Mutational analysis of a minibinder against an Oleiphilus BLUF domain protein

The starting design is a helical binder of 94 residues that rests its second and third helices against a BLUF domain-containing protein from an unclassified Oleiphilus. Structures and mutational effects alike come from computation and not from experiment.

Target sequence: MTETANLYVSQALTDFTVEELEALQQISYSNNLVLEISGYLYFENHRFFQYLEGEDSVVHQAFERIKKDPRHKIIGVLEQQDIVRRFPDWSIKWLQSSIFANLNLEKLLIDHLSIMSNFKNDGPDFSGSAFQIVDTLSKHQIQLS

Starting binder sequence: PTIKEQLQALLAQLNASTPLDILASVAVLAGAELDPDVLELLDDVQEADEEYLKVYEEKKAAGGDKKKQKEAEKKFRKIKKDVRKSIRKYLRKQ

Here is the predicted structure of the unmutated complex.
């Protein structure tokens, strides 16, 4: 049984209130705990960044549900197969601030993935660098806990 | 490998790397230690990465305009030159 990491960026199509974000967090936590999905979710300037990891089929099904949510539109996706979990203790933790205090790495990934969608087969492949950045973020989760 | 050795290797590979590749490598180093000089390098490389994205968008908007494409490539070379300068600045402080 192998595991997959999915990293996506999306554009919010509605204005999320604090109450709506809290409701999303509660539902996501409950679902991801049962499904053994780990990772985290970040929201800034009407854009979502989410890293999720888990069993291959479970992650695929979760991402299909995420894509169908009409409150946002996926603008960039990267996947990595045969992973070792990076956030095993987080059942999709919702963060309002970057994990890496001195540099907003999530914003950098958001910006890059947003641009990658415009360059199909024509642009540089950021997937390796993107997951190196996620590795760095995962090392800093311990310092935040 | 040490931070110095890794940054020297990045200098050798800089022409084949994007600023995001460099930023990822430096972020891995910063994750190990929060040294003020590494943090300064991170700031410099982040600024270069932001400029790279702007130039990349300009290049795509230029389409088949060969003059604008050449101007974008010149800007990419300047951005890489600035990153090289920032890495060398850090190395001199060590």
């Amino acid at each position: 049984m192998t595991e997959t990491a999915n990293l996506y960026v999306s554009q919010a199509l509605t204005d999320f209130t604090v109450e709506e974000l809290e409701a999303l967090q509660q539902i996501s936590y409950s679902n991801n705990l049962v499904l053994e999905i780990s990772g985290y979710l970040y929201f800034e300037n009407h854009r979502f960044f989410q890293y999720l990891e888990g069993e291959d089929s479970v992650v695929h099904q979760a991402f299909e549900r995420i894509k169908k949510d009409p409150r946002h539109k996926i603008i960039g996706v990267l996947e990595q197969q045969d992973i070792v979990r990076r956030f095993p203790d987080w059942s999709i933790k919702w963060l309002q601030s970057s994990i890496f205090a001195n540099l907003n790495l999530e914003k950098l990934l958001i910006d890059h993935l947003s641009i990658m969608s415009n360059f199909k087969n024509d642009g540089p492949d950021f997937s390796g660098s993107a997951f190196q950045i996620v590795d760095t973020l995962s090392k800093h989760q311990i310092q935040l806990s | 490998p040490t931070i110095k050795e890794q940054l020297q290797a990045l200098l050798a590979q800089l022409n084949a790397s994007t600023p995001l590749d460099i930023l990822a490598s430096v972020a891995v180093l910063a994750g190990a230690e929060l040294d003020p000089d590494v943090l300064e390098l991170l700031d410099d490389v982040q600024e270069a990465d932001e400029e790279y994205l702007k130039v990349y968008e300009e290049k795509k908007a230029a389409g088949g305009d060969k003059k604008k494409q050449k101007e974008a490539e010149k800007k990419f070379r300047k951005i890489k030159k600035d990153v090289r300068k920032s890495i060398r600045k850090y190395l001199r402080k060590q």

On binder helix 2, Leu20 lies against target His112, Phe126, Ser129 and Ile133. Helix 3 runs from target Asn102 and Leu103 past His112 and Ile115 to the loop around Phe119. Each mutant is built on and compared with the best design so far, called the template. Mutated residues are always the binder's, and their partners are the target's.

Asp21→Ser changes a helix 2 residue that hydrogen-bonds to Ser129. With this mutation, the binder is predicted to bind less tightly. No reliable pose emerges; serine may be too short to replace the carboxylate.

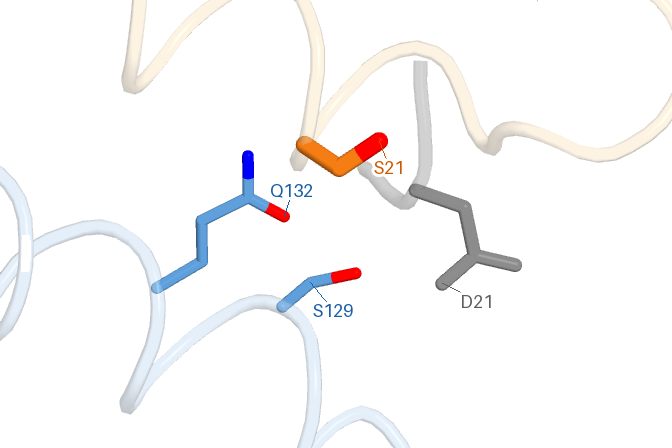
Asp21→Ser near Ser129 and Gln132, with the old side chain gray, the new one orange and target residues blue. Throughout, dashed lines are the polar contacts of just the one model drawn; the description keeps to bonds found in a majority of the models.

Gly31→Arg/Asp49→Thr/Tyr52→Val alters a loop glycine grazing Phe100 and His140, a helix 3 aspartate hydrogen-bonded to His112, and a tyrosine skimming Pro124. The computed outcome is a loss of binding. The complex is too uncertain to single out a cause.

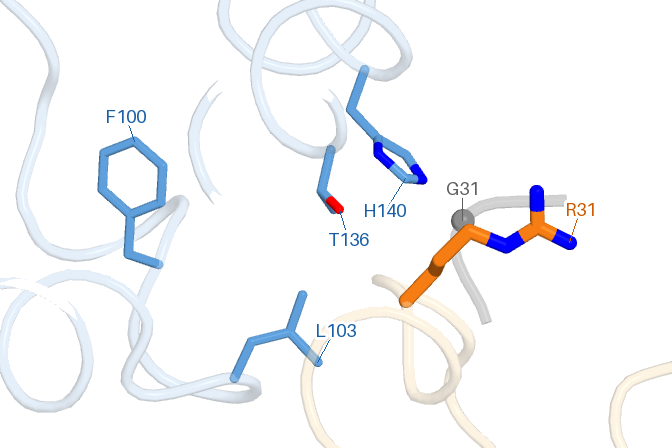
Gly31→Arg with Phe100, Leu103, Thr136 and His140.

Asp21→Leu/Gln46→Ser replaces the partner of Ser129 and a helix 3 glutamine resting on Leu103 and Leu108. The pair is predicted to make a looser binder, without a dependable pose. Leucine cannot hydrogen-bond through its side chain and serine offers less packing surface, so either could contribute.

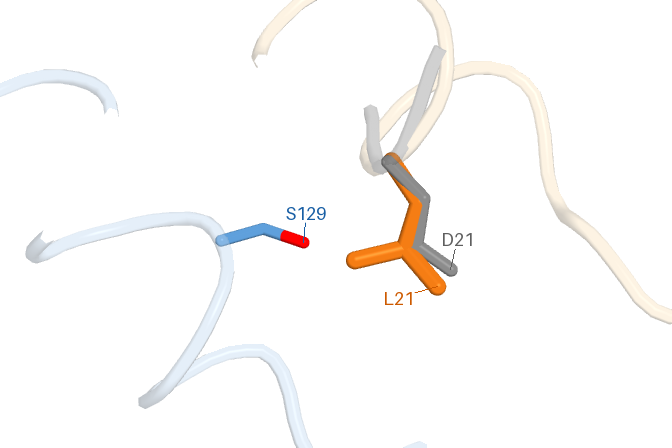
Asp21→Leu beside Ser129, with the mutant laid onto the template's pose.

Leu34→Phe/Leu39→Val/Asp49→Glu changes two leucines near Asn102, the first only brushing it, and the partner of His112. The modelled consequence is weaker binding. The placement is again uncertain, leaving the cause open.

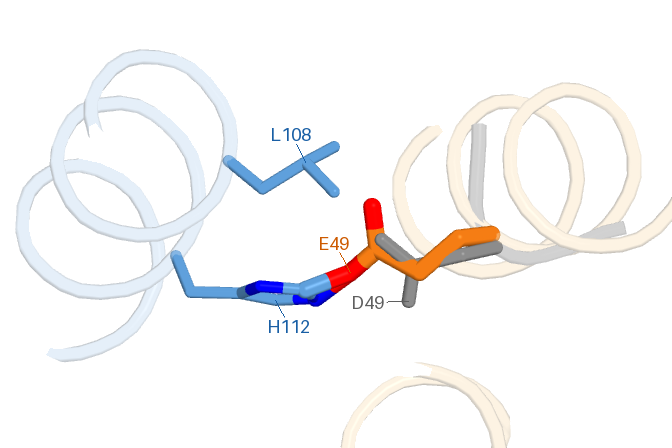
Asp49→Glu with Leu108 and His112.

Leu53→Asp affects a helix 3 residue packed against His112 and Ile115. The mutant is expected to bind less tightly than the template. It has no settled pose, plausibly because a charge now faces the nonpolar Ile115 and sits near target Asp111.

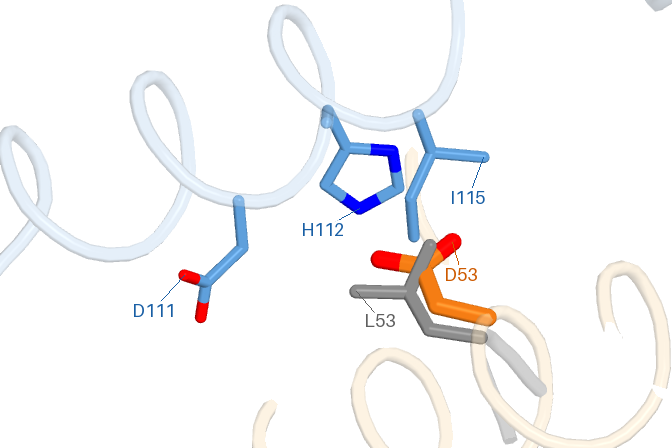
Leu53→Asp with Asp111, His112 and Ile115, the mutant laid onto the template's pose.

Gly31→Glu adds a side chain where the loop only grazes Phe100 and His140. Its predicted binding is far better, and it becomes the template. Glu31 packs against Phe100, Ala101 and His140 and hydrogen-bonds to Asn102 and the backbone of Ala101 and Asn102, while binder Ala27 gains contact with Leu103. The carboxylate probably anchors the loop by accepting bonds from exposed amide groups, which a glycine cannot reach.

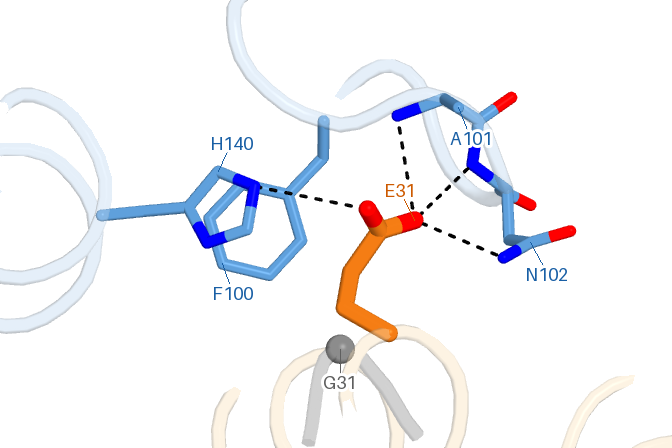
Gly31→Glu with Phe100, Ala101, Asn102 and His140, the earlier binder laid onto the new pose.

Leu20→Thr/Val28→Ser/Leu39→His changes the leucine among His112, Phe126, Ser129 and Ile133, a helix 2 valine on Phe100 and Thr136, and a leucine now just touching Asn102. With these mutations, predicted binding is much weaker. Thr20 and His39 hydrogen-bond to His112 and Asn102, respectively, but Thr20 misses Ile133 and Ser28 barely reaches Thr136. The new polar bonds apparently do not repay the lost nonpolar packing.

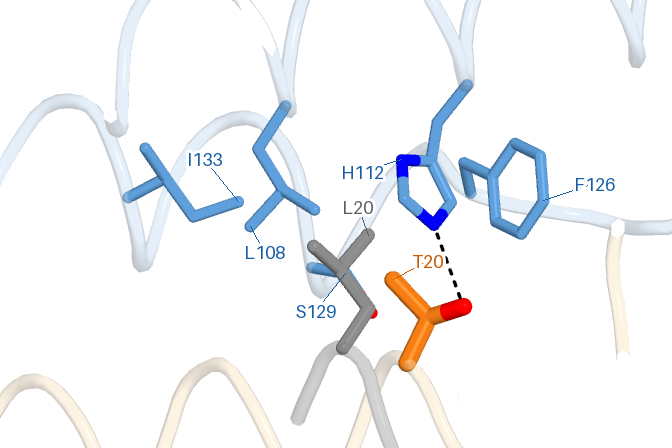
Leu20→Thr with Leu108, His112, Phe126, Ser129 and Ile133.

Leu20→Phe/Ser25→Asn/Val28→Ser revisits positions 20 and 28 and changes a helix 2 serine with no steady partner. The computed outcome is a gain in binding, and all three are carried forward. Phe20 keeps the leucine's partners and adds Ala130, while Asn25 and Ser28 only brush the target. Better filling by the ring is a plausible, though not isolated, explanation, and it would have to outweigh the contacts that binder Leu23 and Ala27 lose with Leu103 and Glu31 loses with Phe100.

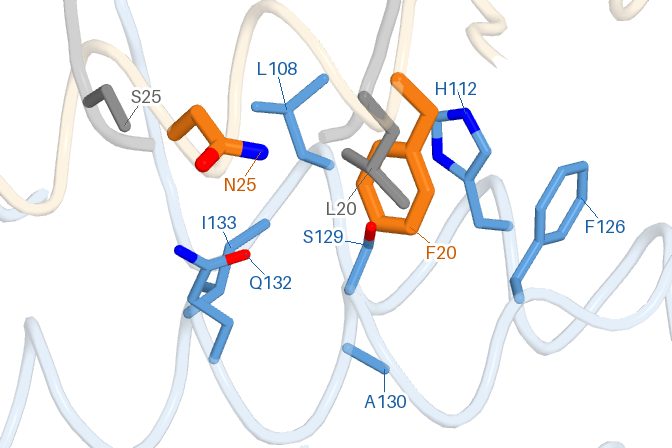
Leu20→Phe/Ser25→Asn with His112, Phe126, Ser129, Ala130, Gln132 and Ile133.

Val26→Ile/Asp35→Thr involves a helix 2 residue grazing Phe100 and a loop residue with no stable contact. The pair is predicted to make a tighter binder and enters the template. Neither position gains a partner, but binder Phe20, Leu23 and Ala27 now pack on Leu108, Leu103 and Phe100, respectively. The benefit may be indirect, through the seating of helix 2.

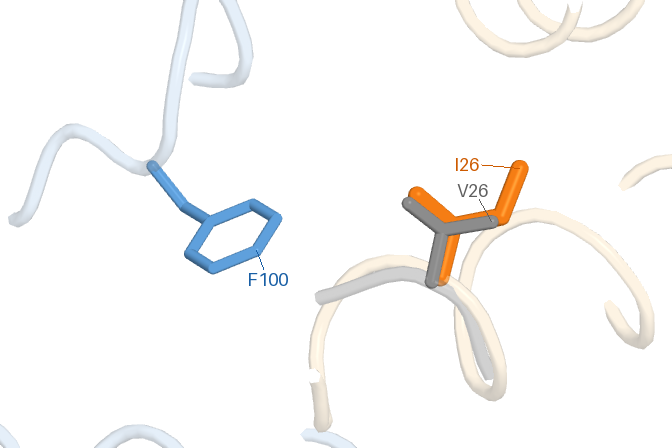
Val26→Ile beside Phe100.

Leu39→Lys/Asp49→Phe replaces a leucine now skimming Ala101 and the aspartate bonded to His112. The modelled consequence is a large loss of binding, with no trustworthy pose. Phenylalanine cannot supply that hydrogen bond, though the lysine may also matter.

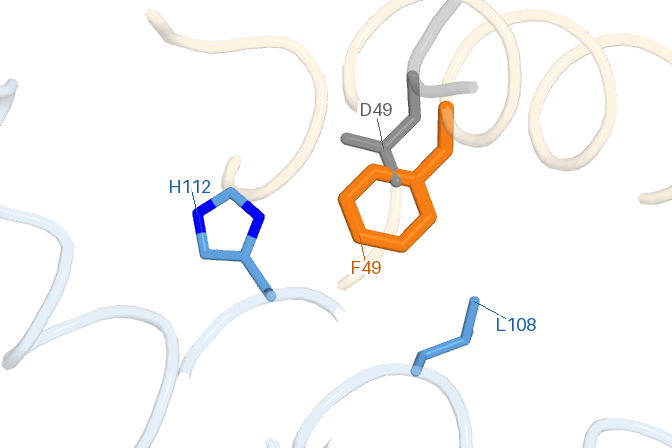
Asp49→Phe with Leu108 and His112.

Leu23→Val/Ala24→Ile changes helix 2 where leucine covers Leu103 and Leu108 and alanine meets Ser129, Gln132 and Ile133. The mutant is expected to bind much less tightly. Val23 scarcely reaches its partners, Ile24 adds none, and binder Phe20 loses Leu108 and Ala130. Shortening one side chain while enlarging the next may unseat the helix.

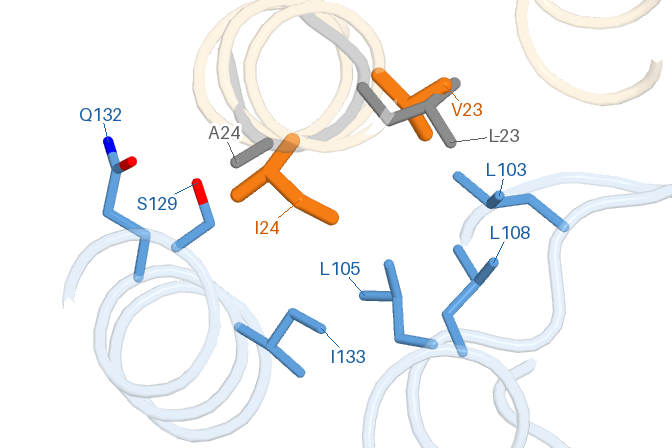
Leu23→Val/Ala24→Ile with Leu103, Leu108, Ser129, Gln132 and Ile133.

Ala24→Phe/Lys60→Glu alters the same alanine and a helix 3 lysine that hydrogen-bonds to Asn118 and packs on it and Phe119. Predicted binding is far worse. Phe24 loses Ser129 and binder Phe20 loses Ala130, again suggesting little room at position 24. Glu60 retains the packing but not the hydrogen bond, and its charge may be unwelcome near target Asp122.

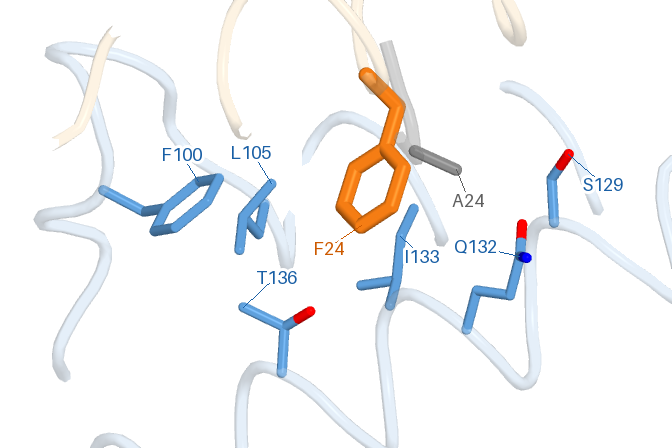
Ala24→Phe with Ser129, Gln132, Ile133 and Thr136.

Leu23→Phe/Leu42→His replaces two leucines on Leu103, the first also touching Leu108. With this pair, the binder is predicted to bind much less tightly. Phe23 trades Leu103 for Leu105, His42 stays on Leu103, and binder Phe20, Ala27 and Gln46 lose packing. This nonpolar patch may tolerate the ring or the polar histidine poorly.

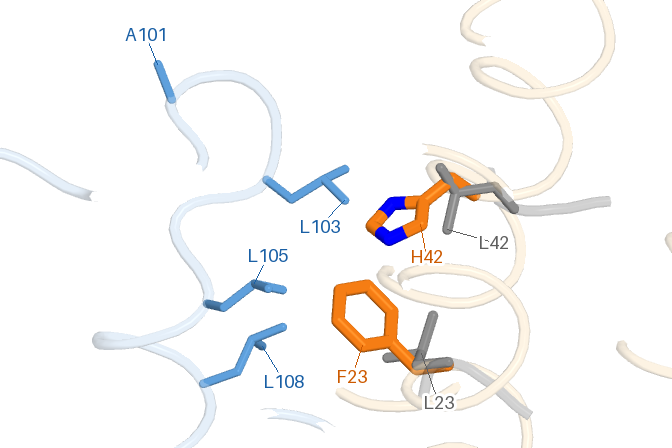
Leu23→Phe/Leu42→His with Ala101, Leu103, Leu105 and Leu108.

Leu23→Phe/Ile26→Pro/Gln46→Pro changes Leu23 again, along with the isoleucine grazing Phe100 and the glutamine on Leu103. The computed outcome is a large loss of binding. No credible pose is found, and the prolines, which cannot donate backbone hydrogen bonds, probably disrupt both interface helices.

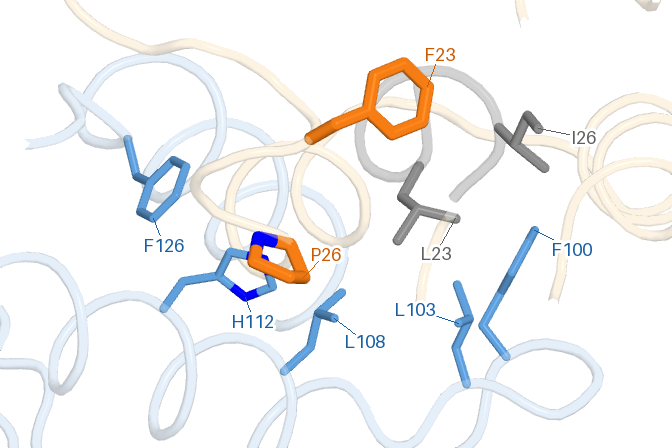
Leu23→Phe/Ile26→Pro with Phe100, Leu103 and Leu108, the mutant laid onto the template's pose.

Asp49→Glu, now alone, lengthens the partner of His112 by a methylene. It is predicted to make a far looser binder. The hydrogen bond survives, but binder Phe20, Leu23 and Ala27 lose Leu108, Leu103 and Phe100 as other contacts form. Keeping the bond with a longer side chain may displace helix 2, so geometry seems to matter as well as charge.

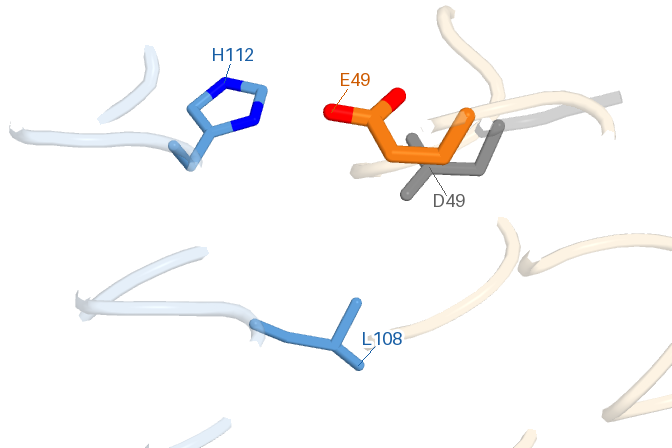
Asp49→Glu with Leu108 and His112.

Tyr56→Glu replaces a helix 3 ring lying against Ile115, Phe119 and Pro124. The modelled consequence is a large drop in binding. Glu56 has no steady partner, the pose shifts, and packing on Leu103 and Phe100 is lost. The ring probably holds this end of the helix on a nonpolar surface unsuited to a carboxylate.

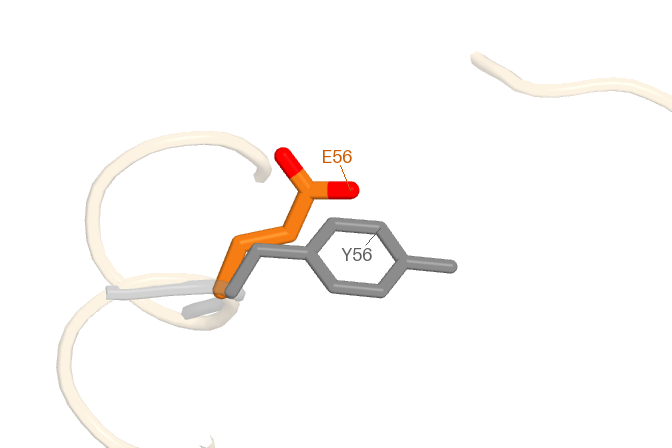
Ile26's neighbouring helix at Tyr56→Glu, the earlier binder laid onto the new pose, with no target residue close enough to draw.

Ile26→Leu exchanges isomers at the position grazing Phe100. The mutant is expected to bind about as tightly as the template, which is retained. Leu26 makes the same light contact, and although binder Leu42 loses Leu103, this peripheral position seems to accept either shape.

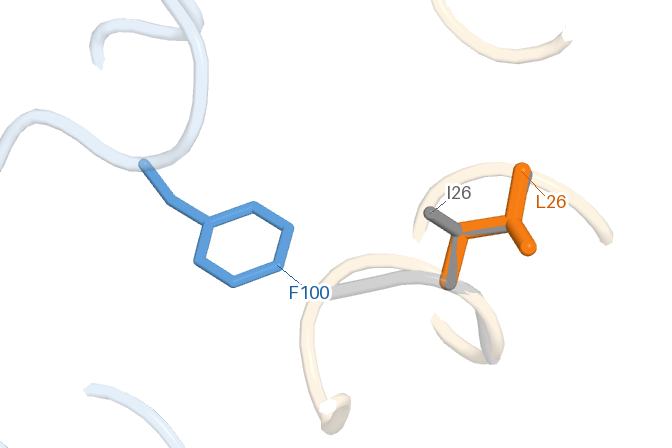
Ile26→Leu beside Phe100.

The best design is Leu20→Phe/Ser25→Asn/Val26→Ile/Val28→Ser/Gly31→Glu/Asp35→Thr. It has a confidently modelled interface and is predicted to bind far better than the start.

Final binder sequence: PTIKEQLQALLAQLNASTPFDILANIASLAEAELTPDVLELLDDVQEADEEYLKVYEEKKAAGGDKKKQKEAEKKFRKIKKDVRKSIRKYLRKQ

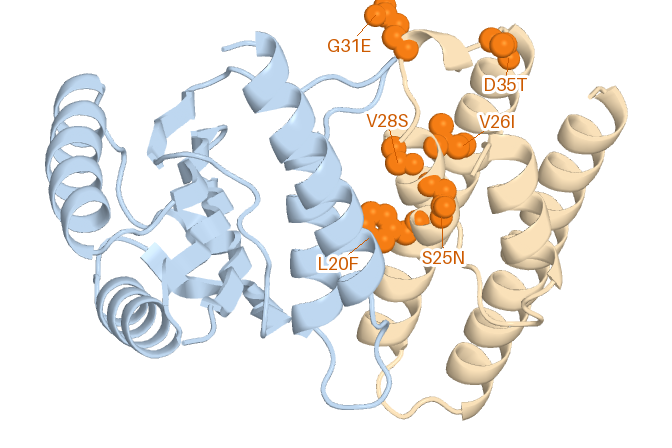
The final complex, with the target pale blue, the binder pale orange and side chains that differ from the start as orange spheres.

The predictions favor nonpolar coverage of this target, supported by well-placed polar groups. On the binder, that means a large hydrophobic residue, here phenylalanine, at position 20 against His112, Phe126 and Ile133, leucines at 23 and 42 over Leu103, a small alanine at 24, and Leu53 and Tyr56 around Ile115. Aspartates are favored at 21 for Ser129 and at 49 for His112, and lysines at 59 and 60 meet Asp122 and Asn118. Glutamate at 31 gives the only gain traced to a single mutation, although it is not among the final model's main contacts.

The predictions disfavor acidic residues at 53 and 56, shortening Asp21 to serine, and lengthening Asp49. Evidence from combined mutations, and therefore less certain, also argues against a small polar residue at 20, resizing Leu23, bulk at 24, charge reversal at 60 and proline within the interface helices.